Ranking minibinder variants against a CheW-like protein

The target is a CheW-like domain-containing protein from Burkholderiales. The site of interest is made mostly of strands, with neighboring loop and helix residues, and it mixes hydrophobic side chains with polar and charged ones.

Target sequence: MTHHQAVAPASPASASYGRASAKEDALQYLTFLLGDEVFAMDIRSVREIIQHGAMTVVPLMPEFVRGVINLRGAVVPVIDLQSRFGRPVAQPGKKTCVIIFDVGPEGDRVELGLLVDAVSEVVDIAPSQIEPPPQFGTSIAREYIHGLGKVGASFIVILEPEKALNIDDMAALAAQGHRV

The starting minibinder, 93 residues long: GARAALEAAGVRISESPGYRFALRALDADPEVERVFLADLETFRAAALAGPSPNPWRYARMLIETDDYRYDFLVRYDVDEGTFEILYARRERR

On the target, the site takes in Q28, R47, I49, Q51, C97, V119, S120, V122 and D124 in strands, I43 and R44 in a helix, and V46, K94, K95 and T96 in loops. All the structures and effects on binding described here come from computation, and none has been measured. Each step makes one mutation in the running best and is compared with it, and the mutation is carried forward only if the variant ranks better.

Step 1 is S16H, in a binder loop. The starting design cannot be placed reliably on the target, so S16 has no contacts we can assign. The variant ranks worse. Its placement is unreliable too, so there is no interface explanation for why an imidazole ring does less well than a small hydroxyl side chain.

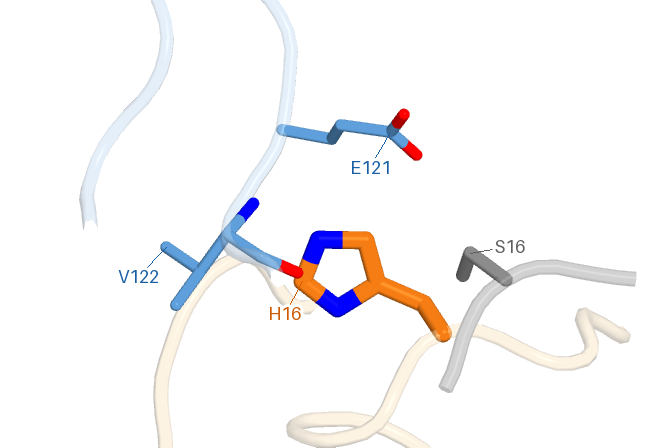
Binder mutation S16H with target E121 and V122, showing the old side chain in gray, the new one in orange and the target's residues in blue. Here and below, any dashes link polar atoms that lie close in one sampled model; the text goes by what most predictions agree on, which may be fewer bonds.

Step 2 tries N54D, at another loop position with no established partners. The mutation is predicted to impair binding. Aspartate keeps the shape of asparagine but trades a hydrogen bond donor for a negative charge. Either change could matter, and the pose remains too uncertain to say.

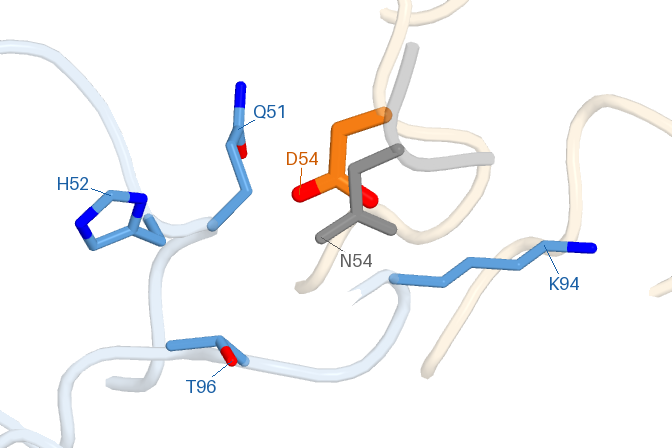
N54D with target Q51, H52, K94 and T96, the old binder superimposed on the new pose.

Step 3, Y87W, enlarges an aromatic residue in the binder's third strand, whose contacts are likewise undefined. This is computed to be unfavorable. No dependable pose emerges, so a poor fit of the bulkier indole is only a guess.

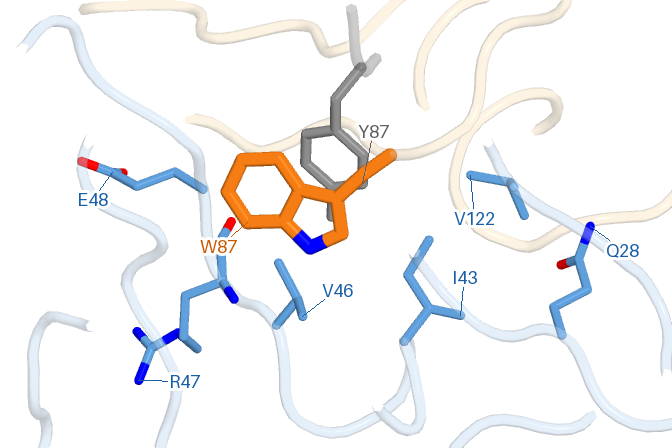
Y87W with target Q28, I43, V46, R47, E48 and V122.

Step 4 replaces the same tyrosine with a flexible, positively charged side chain, Y87K. It ranks worse than the running best. The docking is still unresolved, though losing the ring could cost packing surface or support for the strand.

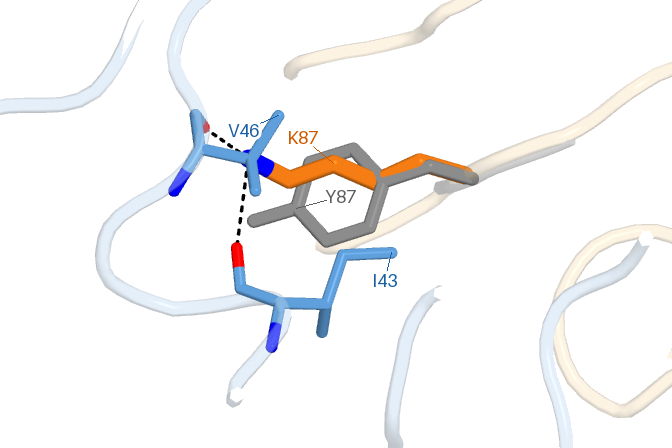
Y87K with target I43 and V46, the old binder overlaid on the new pose.

Step 5 is R57G, which strips the side chain from a first-strand residue whose partners cannot be assigned. The change is predicted to be damaging. There are no trustworthy contacts to explain it, but glycine generally destabilizes strands, so the cost may lie partly in the binder's own fold.

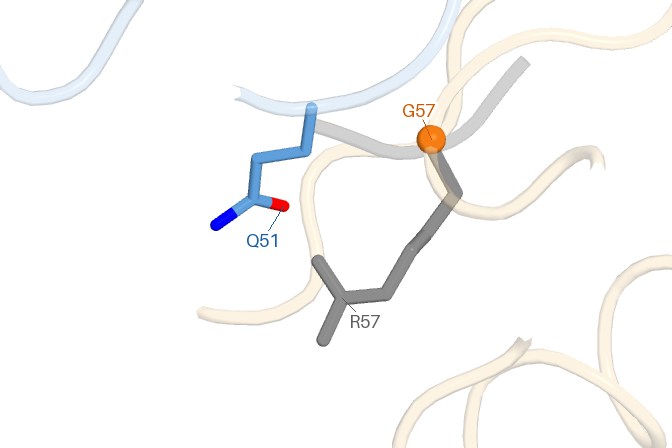
R57G with target Q51.

Step 6 puts a short acidic residue in place of the third-strand tyrosine, Y87D. This variant is predicted to bind more weakly, and it has no settled position on the target. With a larger aromatic, a base and an acid all behind tyrosine, the preference seems more specific than charge or aromaticity alone.

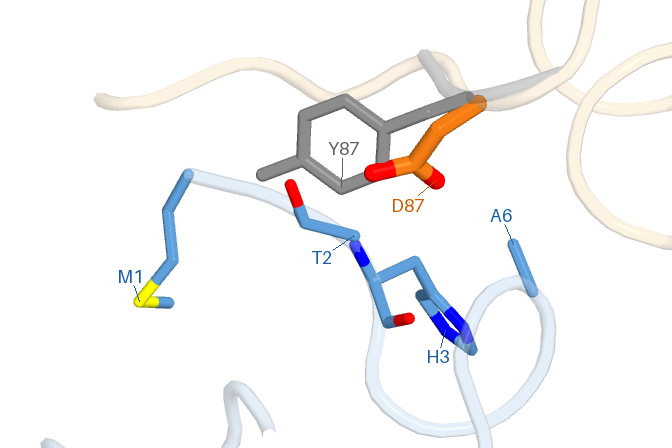
Y87D with target M1, T2, H3 and A6, the old binder superimposed on the new pose.

Step 7, R60E, reverses a charge in the first strand, where the arginine's contacts are undetermined. The reversal is computed to be unfavorable. The modelled complex is too doubtful to blame any particular charge pair.

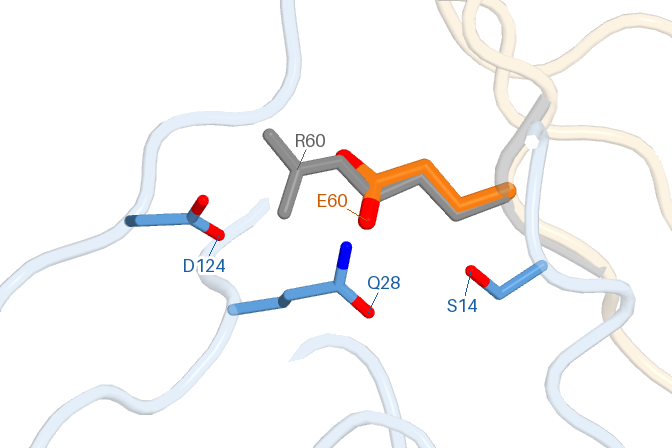
R60E with target S14, Q28 and D124, the old binder overlaid on the new pose.

Step 8 returns to the loop asparagine with N54S, a shorter residue that stays neutral and polar. It ranks worse, leaving the starting design as the running best. The pose is again unclear, but since serine and aspartate both fall short, loss of the amide is a likelier common cause than added charge.

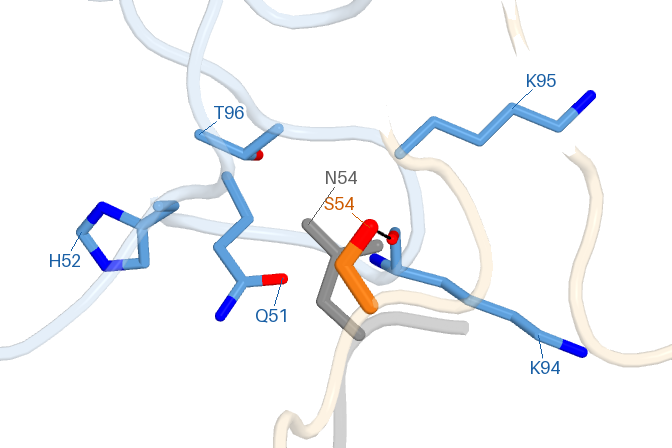
N54S with target Q51, H52, K94, K95 and T96.

Step 9 is S52G, removing a nearby loop side chain that has no assignable contacts. The variant ranks better and becomes the running best. The binder now takes a credible pose, in which G52 only grazes target Q51. So light a contact hardly explains the gain. Glycine allows backbone angles that are difficult for serine, which may let the surrounding loop settle against the target.

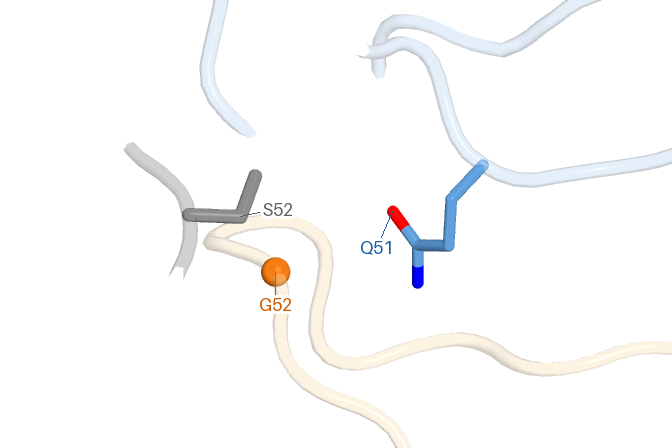
S52G with target Q51.

Step 10 makes F21R in the binder's second helix, where the phenylalanine has no consistent contact with the target. The mutation is predicted to improve binding greatly, and it joins S52G in the running best. R21 forms a salt bridge with target D124, the pose shifts, and binder L73 comes to rest against target I49. The likely reason is that a hydrophobic ring doing little at the interface gives way to a long cationic side chain that can reach an acidic partner. The added packing may contribute as well.

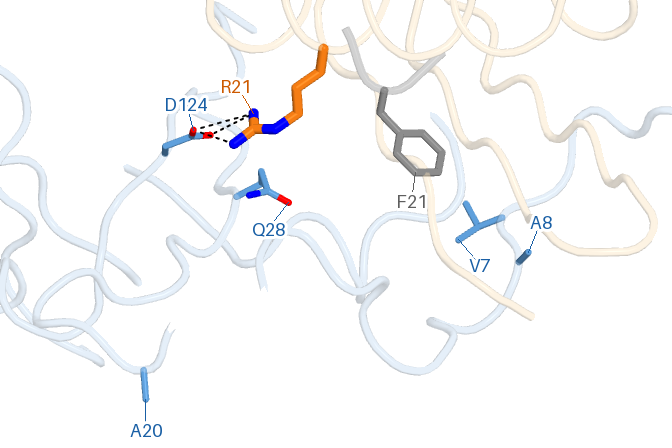
F21R with target V7, A8, A20, Q28 and D124.

Step 11 is Y87R. In the running best, the tyrosine lies against target Q28, I43 and V122. The variant ranks far worse and is dropped. R87 still touches I43 and hydrogen bonds to the backbone of target V46, but the packing with Q28 and V122 is gone.

The binder also shifts. Its N54 loses hydrogen bonds to target Q51 and the K95 backbone while gaining one to the K94 backbone, its Y58 moves from target V119 to C97, and its R60 ends up near the like charge of target R47. Taken with the tryptophan, lysine and aspartate variants, this suggests that tyrosine has the size and flat shape to suit this largely hydrophobic patch, and helps keep the rest of the interface aligned.

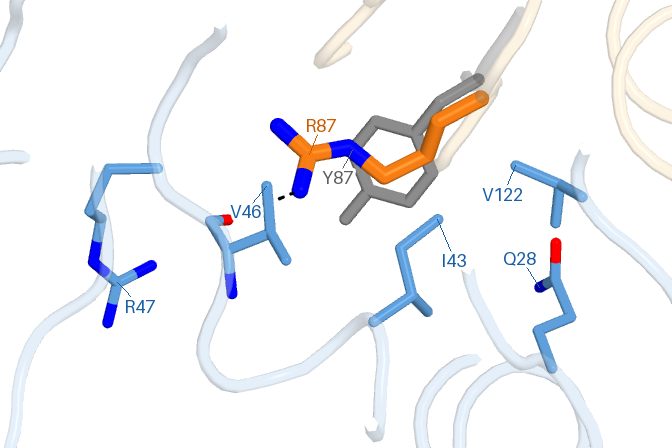
Y87R with target Q28, I43, V46, R47 and V122.

Step 12, L62S, shrinks a first-strand leucine that just brushes H4 and A6 near the target's N terminus. It is predicted to be tolerated, ranking about the same, so the running best keeps leucine. S62 makes no persistent target contact, and a shift in pose costs binder N54 its packing against target Q51. The leucine's glancing contacts apparently add little.

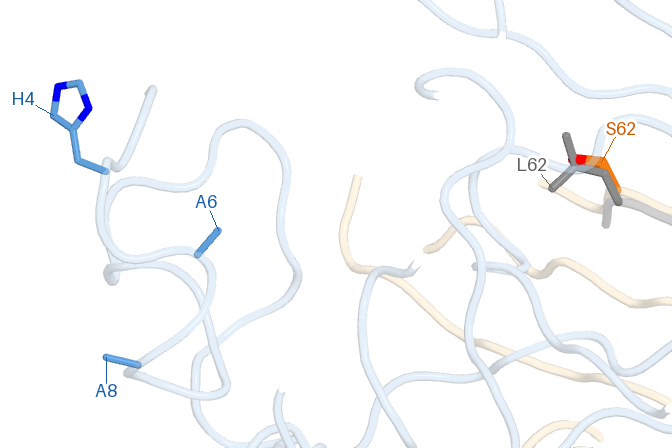
L62S with target H4, A6 and A8.

Step 13 tries L86F in the third strand, where the leucine makes only slight contact with target S120 and V122. The variant is predicted to bind much more weakly and is not kept. F86 does pack against target V119 and V122, and binder R89 gains a hydrogen bond to target Q28. However, the pose moves, binder R75 loses its hydrogen bond to the target S120 backbone, and binder P55 leaves target K95. The larger ring may be wedging the binder out of position, so that closer local packing comes at a greater cost elsewhere.

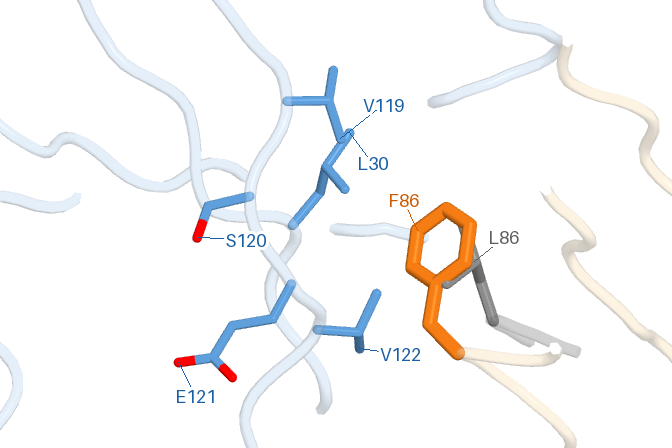
L86F with target L30, V119, S120, E121 and V122.

Step 14 is W56Y, at a first-strand position where the tryptophan rests against target K95. This is predicted to be advantageous, and it is carried forward. Y56 keeps the K95 packing, and its backbone now hydrogen bonds to target Q51. Because that bond comes from the main chain, the smaller ring probably helps by letting the strand sit differently while still covering the aliphatic part of the lysine. The accompanying shift separates binder P55 from K95 here too, so that loss alone is unlikely to explain the L86F result.

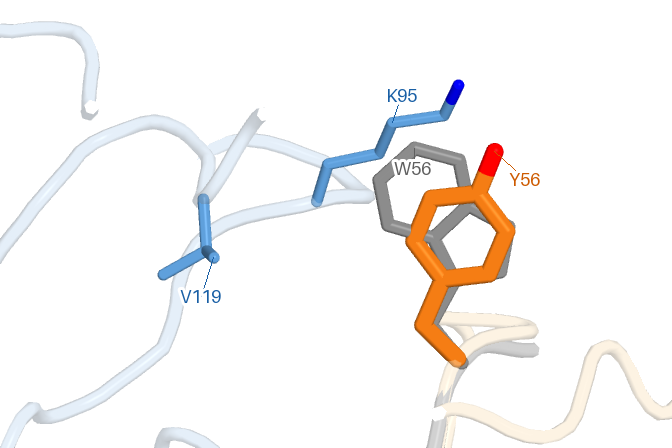
W56Y with target K95 and V119.

Step 15 makes R60G, removing a first-strand arginine that hydrogen bonds to the backbone of target V46. The mutation is computed to be strongly unfavorable, and the running best stands. G60 has no stable contact with the target, and the binder adopts a different pose. Glycine may loosen the strand, but glutamate also ranks worse here, and neither has a side chain that can donate this hydrogen bond. That points to the arginine as an anchor.

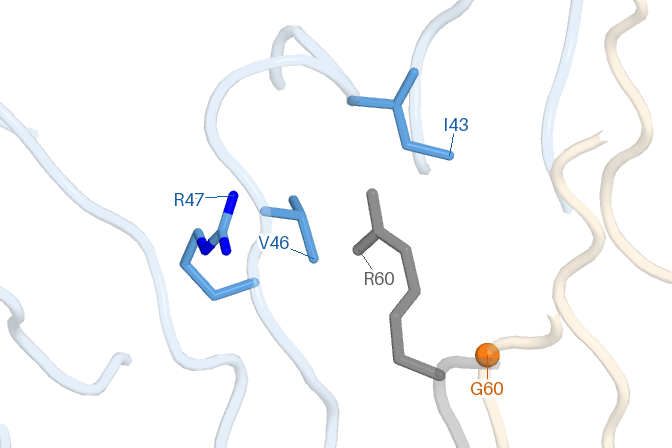
R60G with target I43, V46 and R47.

The best design overall is the one from step 14, carrying S52G, F21R and W56Y. It ranks far better than the start, and its interface is predicted with confidence.

Its sequence: GARAALEAAGVRISESPGYRRALRALDADPEVERVFLADLETFRAAALAGPGPNPYRYARMLIETDDYRYDFLVRYDVDEGTFEILYARRERR

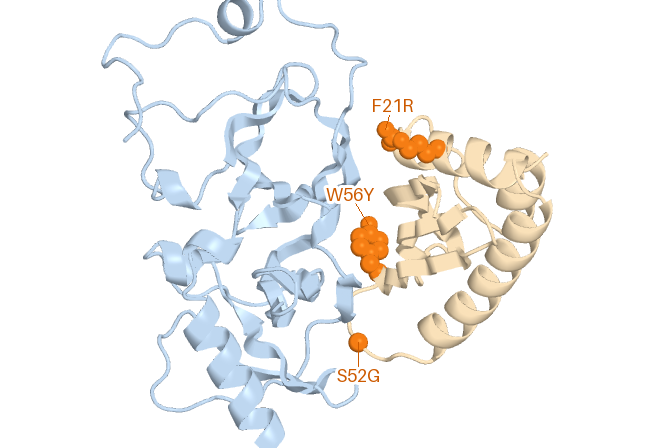
The whole final complex, with the target in pale blue, the binder in pale orange and the side chains that differ from the start as orange spheres.

For this target, the predictions favor a binder that combines aromatic packing with well-placed polar anchors. On the binder's second helix, they favor arginine at 21 to pair with target D124, which binder P17 also touches. In the loop, they favor glycine at 52, probably for its backbone freedom, and asparagine at 54. That asparagine sits against target Q51, K94 and K95, hydrogen bonding through its side chain to the K95 and T96 backbone and through its main chain to Q51 and the K94 backbone.

On the binder's strands, tyrosine is preferred at 56, against target K95, and at 87, against target Q28, I43 and V122. Arginine is preferred at 57, beside target Q51, and at 60, where it reaches the V46 backbone. Binder Y58 covers target I49 and V119, and binder R75 hydrogen bonds to the backbone of target V119 and S120, though neither position is tested by mutation.

The predictions argue against glycine at strand positions 57 and 60, an acid at 60, histidine at 16, loss of the amide at 54 and charged residues at 87. They also discourage extra bulk on the contacting strands, where tyrosine ranks above tryptophan at both 56 and 87, and leucine far above phenylalanine at 86.